The target is a FeoA-like domain, from a family of small proteins associated with ferrous iron uptake in bacteria. The site in question spans a helix, the edge of a strand and the loops beside them.

The target sequence is MKTLGDVAVGDSSVIVKLHGTGALRRHLMDMGLIKGTAFKVVKVAPLGDPVQITVRGYELSIRKEEAAIVEVE

The starting binder, a 92-residue miniprotein, is GPPRRPYYRAPLVLTSYLGEPPVVEYDPDPPARIGPLERDADGRPFLKLEIVLDRLPLDDDGEPSDEAARRIAAALDAAVAEVEAELRRRLQ

Predicted complex (target, then binder):
């Protein structure tokens, strides 16, 4: 499974599915990260956390554990 | 009849600087719908806009429904446009 955490800085992809449960998954959905959403990875901190992405004209940072439950193309 | 779906609330905040995409954050205690024009440590002006998404439907499993997801996406798109326009207006 390719995840958002596998996407290199500067690359774009599309969300295939959100895995996981509960608060982690709900937080991602509340930020607009749902199936079919295109995004671009802008920056990744040196330890891989957080990951900064852009989506349709806004930015958000997600934790490494959140990136790991987002399946991408 | 079928049971009614429960609902939930998603409090979000957008922070917008001129010439940059707004940043979205989860904020369980948002300050105001549209905050005052503020300045950071470098003197750069920014504006915050609260997005309170109420009565978002949950599905049968207690997760955000497809309808909730669509409302969130639409609200975020509208809020980005609103906060950017307001920032430009206040800086005229």
């Amino acid at each position: 499974m390719k995840t958002l955490g596998d996407v290199a800085v500067g690359d774009s992809s599309v969300i295939v599915k959100l895995h996981g449960t509960g608060a982690l998954r709900r937080h991602l959905m509340d930020m607009g990260l749902i199936k079919g959403t295109a995004f671009k990875v802008v920056k990744v901190a040196p330890l891989g956390d957080p990951v900064q992405i852009t989506v349709r004209g806004y930015e958000l940072s997600i934790r490494k554990e959140e990136a790991a439950i987002v399946e991408v193309e | 009849g079928p049971p009614r779906r429960p609902y939930y609330r998603a409090p979000l905040v957008l922070t917008s600087y001129l010439g940059e995409p707004p940043v979205v954050e989860y904020d369980p205690d948002p300050p105001a719908r549209i905050g005052p024009l503020e300045r950071d440590a470098d003197g750069r002006p920014f504006l915050k806009l609260e997005i309170v998404l109420d009565r978002l439907p949950l599905d049968d499993d207690g997760e955000p429904s497809d309808e909730a997801a669509r409302r969130i996406a639409a609200a975020l798109d509208a809020a980005v446009a609103e906060v950017e326009a307001e920032l430009r207006r206040r800086l005229q």

All structures and binding changes here come from computer prediction, with nothing measured in the lab.

In the starting complex, binder P22 and V24 form backbone hydrogen bonds with target E59 along the strand edge. Binder V24 and L76 lie against the hydrophobic target residues M31 and Y58. Around them, binder Y8 hydrogen bonds to target D30, and binder D77 forms a salt bridge with target R56. Each design below adds mutations to the best design so far.

Should L12F, E25V and L76E be adopted, the target is predicted to be held far more weakly. No reliable complex emerges, so only the old contacts can guide us. Binder L12 and L76 both touch target M31, L76 also meets Y58, and binder E25 only grazes M31. Burying a charge is costly, which makes glutamate at 76 a plausible culprit.

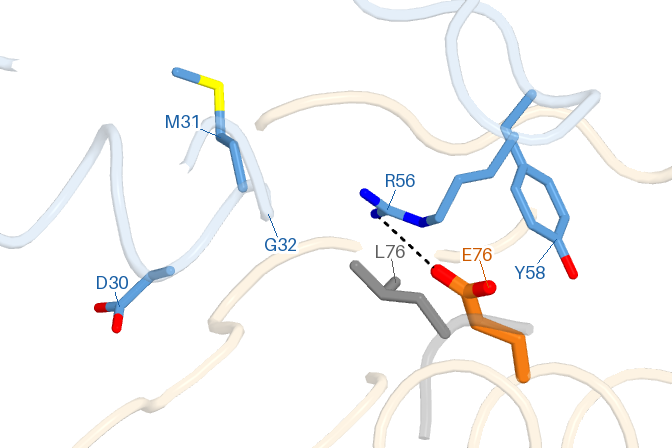
L76E near target M31 and Y58, with the old side chain gray, the new one orange and target residues blue. These views use one predicted model apiece and draw its polar contacts as dashes; a bond that most other predictions lack is treated as absent in the text.

In the calculations, P21K, V23R and D66H appear to boost binding. Where binder P21 lay against target Y58 and E59, the longer lysine reaches T54, G57 and E59 and hydrogen bonds to the backbone of R56. Binder R23 only brushes target E59, as valine did, and position 66 makes no lasting contact. The lysine is the likeliest contributor, though it is not tested alone. All three mutations carry forward into the new best design so far.

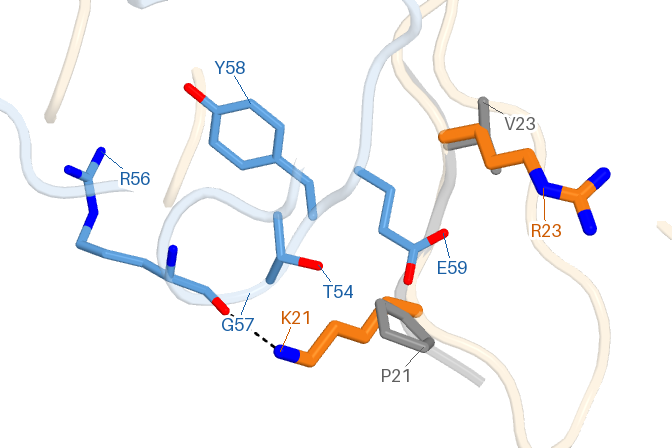
P21K and V23R with target T54, R56, G57, Y58 and E59.

The predicted affinity of the K21D, R23K and E63I variant comes out far behind the best design so far. The model cannot place this binder with confidence. R23K is conservative, but aspartate at 21 brings a negative charge near target E59, and isoleucine cannot keep the salt bridge between binder E63 and target R25. Either could explain the drop.

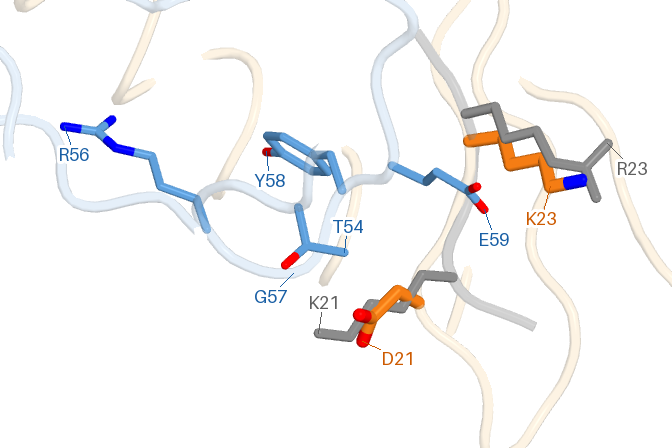
K21D and R23K with target T54, R56, G57, Y58 and E59.

With P22F, L58V and D77T, the complex is predicted to form far less readily. Its arrangement is uncertain. Binder L58 had only skimmed target R26, whereas threonine at 77 gives up the charge that paired with target R56. Replacing binder P22 may also loosen the backbone that bonds to target E59, since proline restricts a loop's shape.

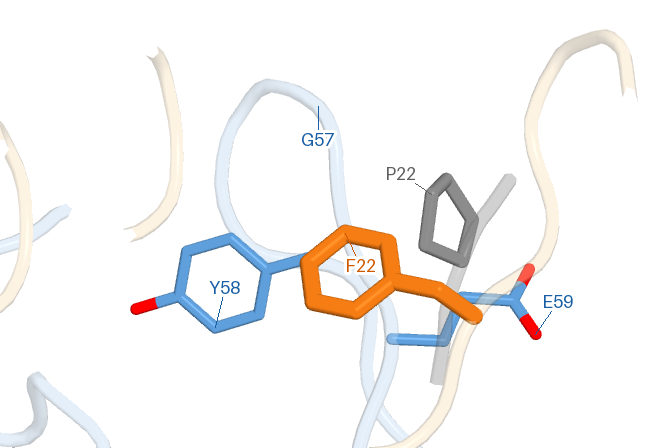
P22F, laid onto the earlier design's pose, with target G57, Y58 and E59.

Relative to the best design so far, L12W, K21E and P57I seem to strongly disfavor the modelled complex. No dependable binding arrangement is found. Binder P57 had no regular contact, but tryptophan adds bulk where binder L12 touched target D30 and M31. Glutamate at 21 again reverses the charge beside target E59 and cannot donate lysine's hydrogen bond.

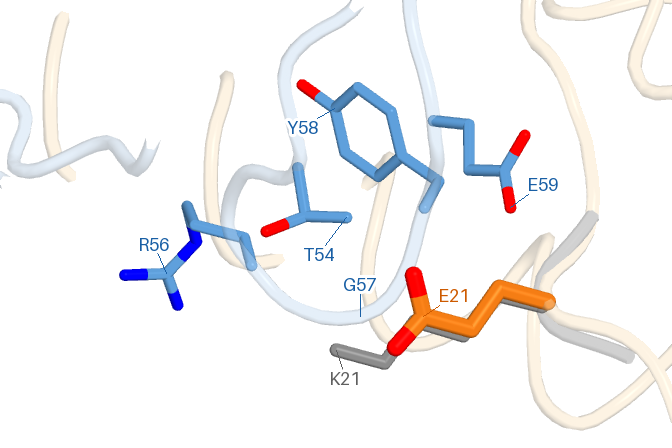
K21E with target T54, R56, G57, Y58 and E59.

Should Y8K, L58W and I72V be adopted, the target is expected to be held about as tightly. Binder position 8 loses its contact with target R26 and its hydrogen bond to D30, and the smaller V72 only grazes the D30 region. Meanwhile, binder W58 settles against target R26 and M29, which may offset those losses. The mutations are not kept.

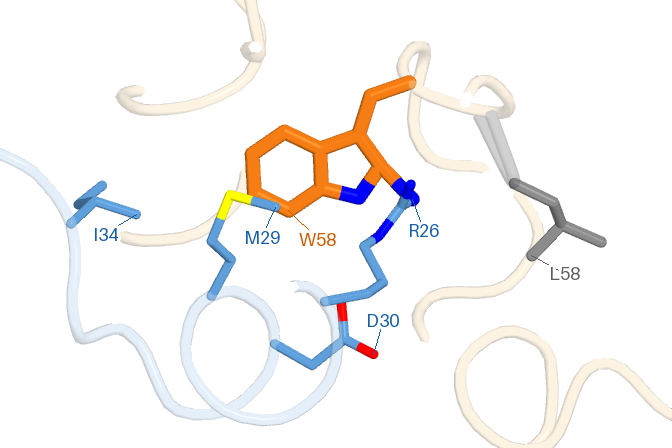
L58W with target R26, M29, D30 and I34, the old binder laid onto the new pose.

In the model, K21R, E63L and D77E appear to compromise binding severely. Binder R21 touches the same target residues as lysine but lacks the hydrogen bond to the R56 backbone. Binder L63 rests against target G22 and R26 without the R25 salt bridge, and binder E77 hardly reaches target R56. Positions 21 and 77 keep their charges yet lose their bonds, suggesting that length and shape matter too.

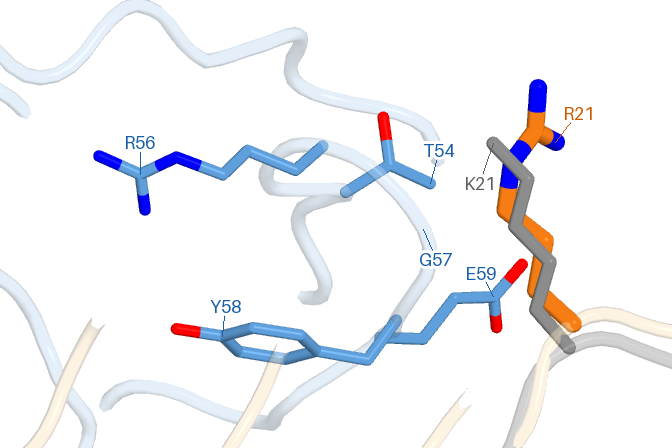
K21R with target T54, R56, G57, Y58 and E59.

The computed affinity of the K21M, A69V and V80S variant falls well behind, and no trustworthy structure of the complex results. Methionine has much of lysine's reach but lacks the amino group that can bond to the target backbone. Valine adds bulk where binder A69 met target I34, and serine replaces the nonpolar binder V80 beside target G57 and Y58. Their effects cannot be separated.

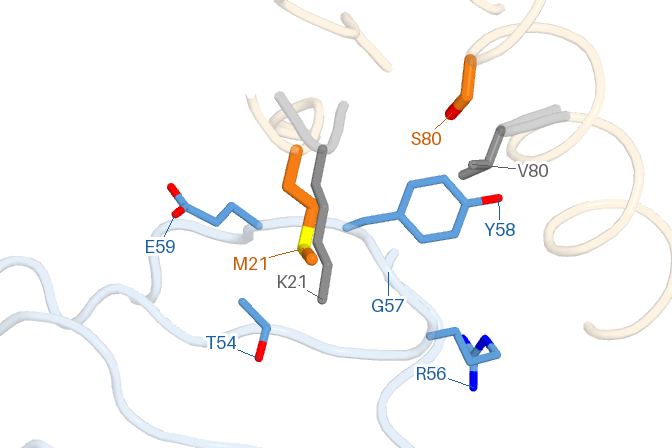
K21M and V80S with target T54, R56, G57, Y58 and E59.

With P22T, E63T and I72V, the modelled complex forms much less readily. Binder T22 keeps the backbone bond to target E59, but T63 loses the salt bridge to target R25, and V72 shifts from target D30 to M31 and G32. Binder L12 and V24 also leave target M31, and binder K21 loses its hydrogen bond. I72V was tolerated in an earlier combination, so suspicion falls more on the other two.

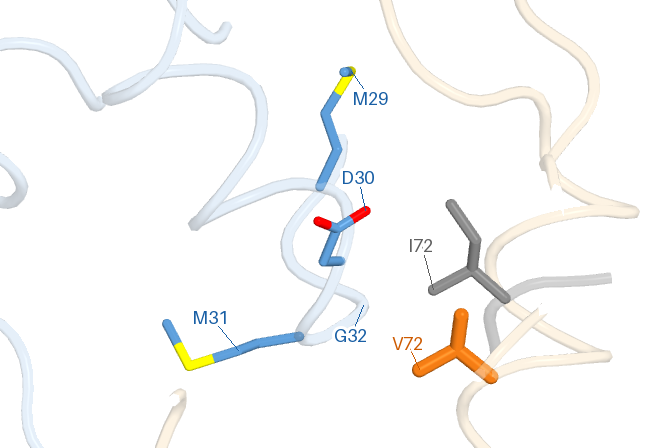
I72V with target M29, D30, M31 and G32.

Against the best design so far, V24I, I72L and D77I are predicted to weigh heavily against complex formation. The binder's placement is unresolved. The first two mutations look mild, although binder V24 may have little spare room against target M31 and Y58, and leucine reshapes the side chain that met target D30. Isoleucine at 77 removes the charged partner of target R56.

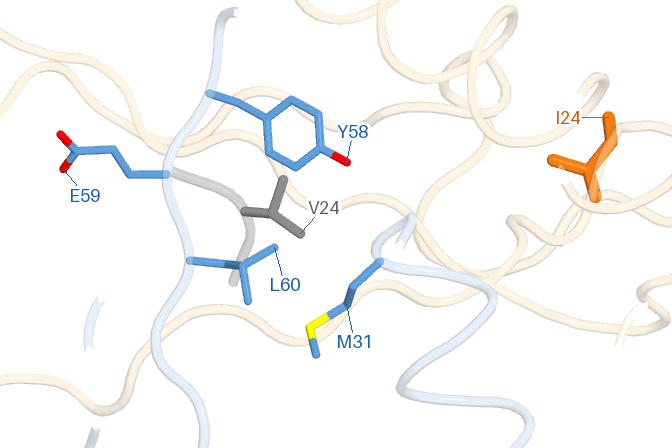
V24I, laid onto the earlier design's pose, with target M31, Y58, E59 and L60.

Should L12P, P22N and L53I be adopted, the predicted hold on the target is far weaker. No convincing complex is modelled. Binder L12 sits in a strand facing target D30 and M31, and proline, lacking a backbone NH, often disrupts strands. The design also gives up the rigid binder P22 and alters binder L53, which lay against target D30.

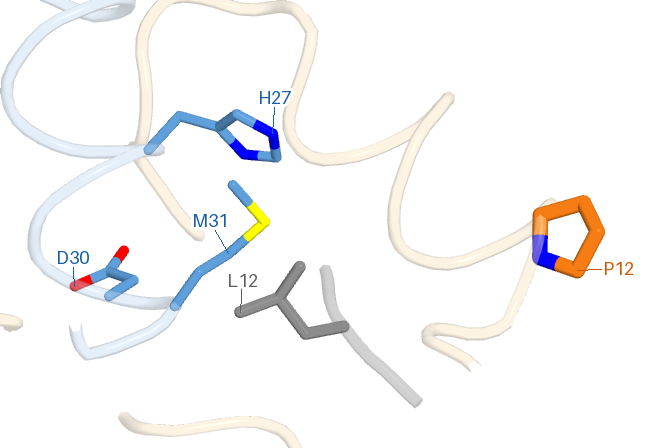
L12P, laid onto the earlier design's pose, with target H27, D30 and M31.

By the calculations, R23N, Y26E and L53Y appear to undermine binding badly. The new contacts cannot be read with confidence. Binder R23 had only slight contact with target E59, but binder Y26 leaned on target H27, and glutamate swaps that ring for a charge. Tyrosine at 53 may also crowd the space beside target D30.

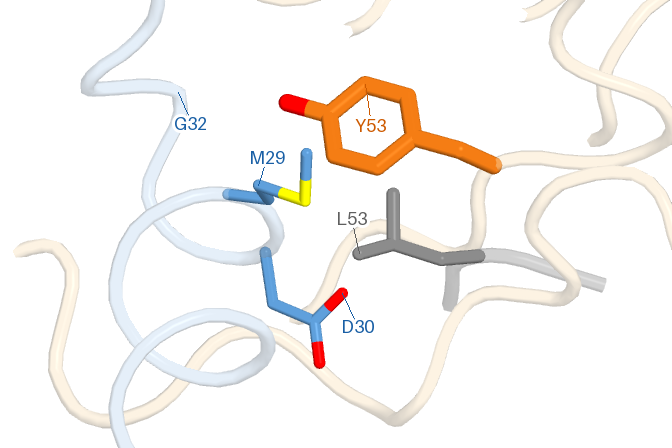
L53Y with target M29, D30 and G32.

The predicted affinity of the A10K, L12W and D60I variant comes out about even. Binder K10 forms a salt bridge with target D30, where alanine simply touched it, while binder Y8 loses its contacts with D30 and R26. Binder W12 moves from target D30 and M31 to H27, and position 60 stays uninvolved. This looks like an even trade, and it suggests that L12W need not have caused the earlier drop. The best design so far stands.

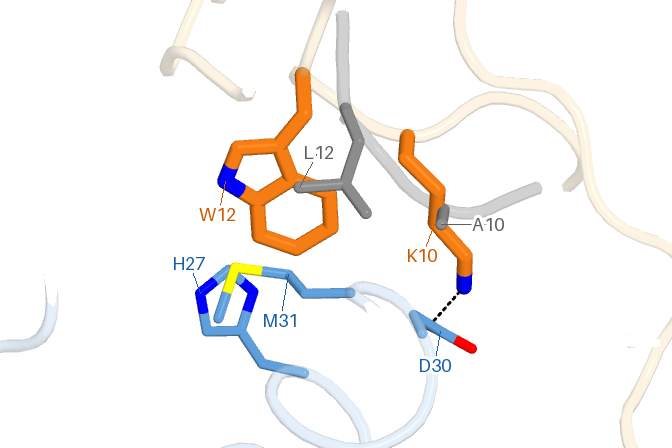
L12W and A10K with target H27, D30 and M31.

With K21I, E63Q and L76I, the complex is expected to form far less readily. Binder I21 falls back to target Y58 and E59, much like the original proline, and makes no hydrogen bond. Binder Q63 only skims target R25 and its surroundings, so a neutral group of glutamate's size does not preserve the pairing. Binder I76 still meets target M31 and Y58, which points toward the lost polar bonds, although binder V24 also slips off M31.

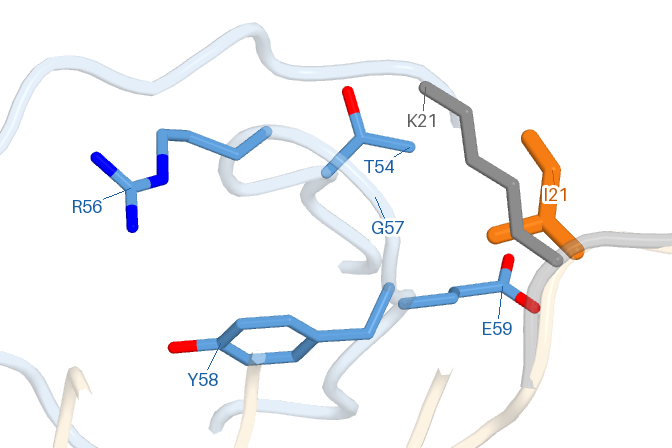
K21I with target T54, R56, G57, Y58 and E59.

Relative to the best design so far, L12V, P22A and E63W seem to greatly disfavor the predicted complex. Binder V12 keeps target D30 but no longer reaches M31, while binder A22 retains the backbone bond to target E59. Binder W63 lies against target G22 and R26, as leucine did. Once more, nonpolar contact here does not seem to make up for the salt bridge to target R25.

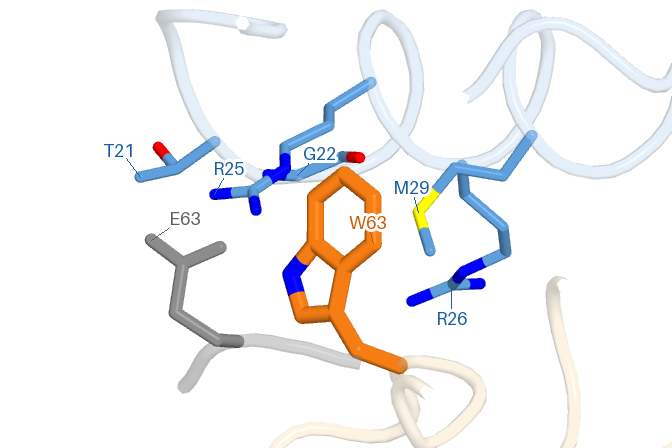
E63W with target T21, G22, R25, R26 and M29, the old binder laid onto the new pose.

Should P22H, R23Y and P64Q be adopted, the target is predicted to be held much more loosely. The model settles on no reliable arrangement. The design removes the binder proline that bonds to target E59 and the one that rests on target M29, so added loop flexibility is a possible cause. The old contacts say little about R23Y, since that arginine scarcely met the target.

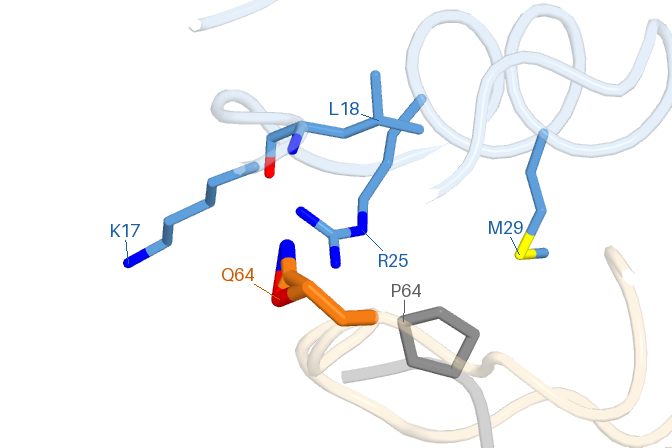
P64Q, laid onto the earlier design's pose, with target K17, L18, R25 and M29.

In the calculations, P57E, D60Y and L76F appear to strengthen binding. Binder D60 had no stable contact, but tyrosine lies across target R26, M29 and D30, hydrogen bonds to D30, and bonds through its backbone to R25. Binder F76 keeps leucine's contacts with target M31 and Y58 and adds G32, while position 57 remains uninvolved. Elsewhere, binder V24 gains target L60, binder I72 gains target I34, and binder Y8 leaves target R26. The two aromatic rings probably supply the gain, though neither is tested alone, and all three mutations are kept.

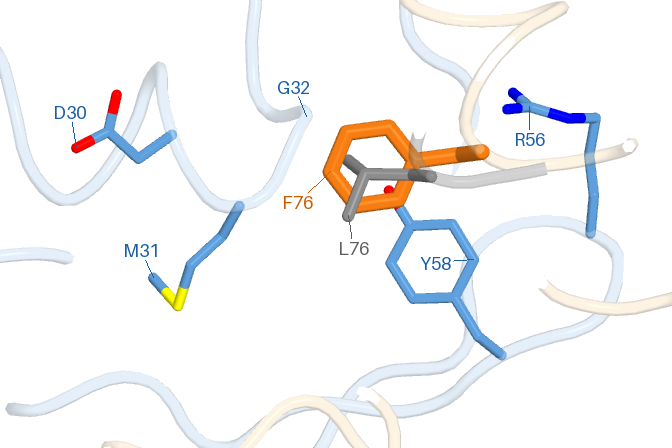
L76F with target D30, M31, G32, R56 and Y58.

This design is the best overall, carrying P21K, V23R, P57E, D60Y, D66H and L76F. It has a confidently modelled interface and is predicted to bind far better than the start.

Its sequence is GPPRRPYYRAPLVLTSYLGEKPRVEYDPDPPARIGPLERDADGRPFLKLEIVLDRLELDYDGEPSHEAARRIAAAFDAAVAEVEAELRRRLQ

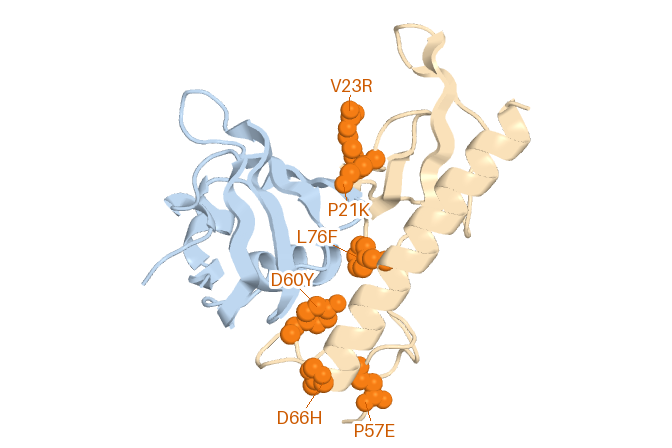
The whole final complex, with the target pale blue, the binder pale orange and side chains that differ from the start as orange spheres.

For this target, the predictions favor backbone pairing with target E59 through binder P22 and V24, alongside nonpolar cover for target M31 and Y58 from binder V24, F76 and V80. On the target helix, they favor a tyrosine at binder 60 that spans R26, M29 and D30, with binder P64 and I72 against target I34. Target D30 accepts a tyrosine hydrogen bond or a lysine salt bridge, and binder positions 8, 10 and 12 allow some exchange.

Around that center, the predictions favor lysine at binder 21 for the target R56 backbone, glutamate at 63 for target R25, and aspartate at 77 for the R56 side chain. Every design that replaces one of these three, or P22, fares far worse, though always with other mutations present. The model therefore argues against even conservative swaps at these positions, against trading their salt bridges for bulk, and against placing a charge in the hydrophobic patch at binder 76.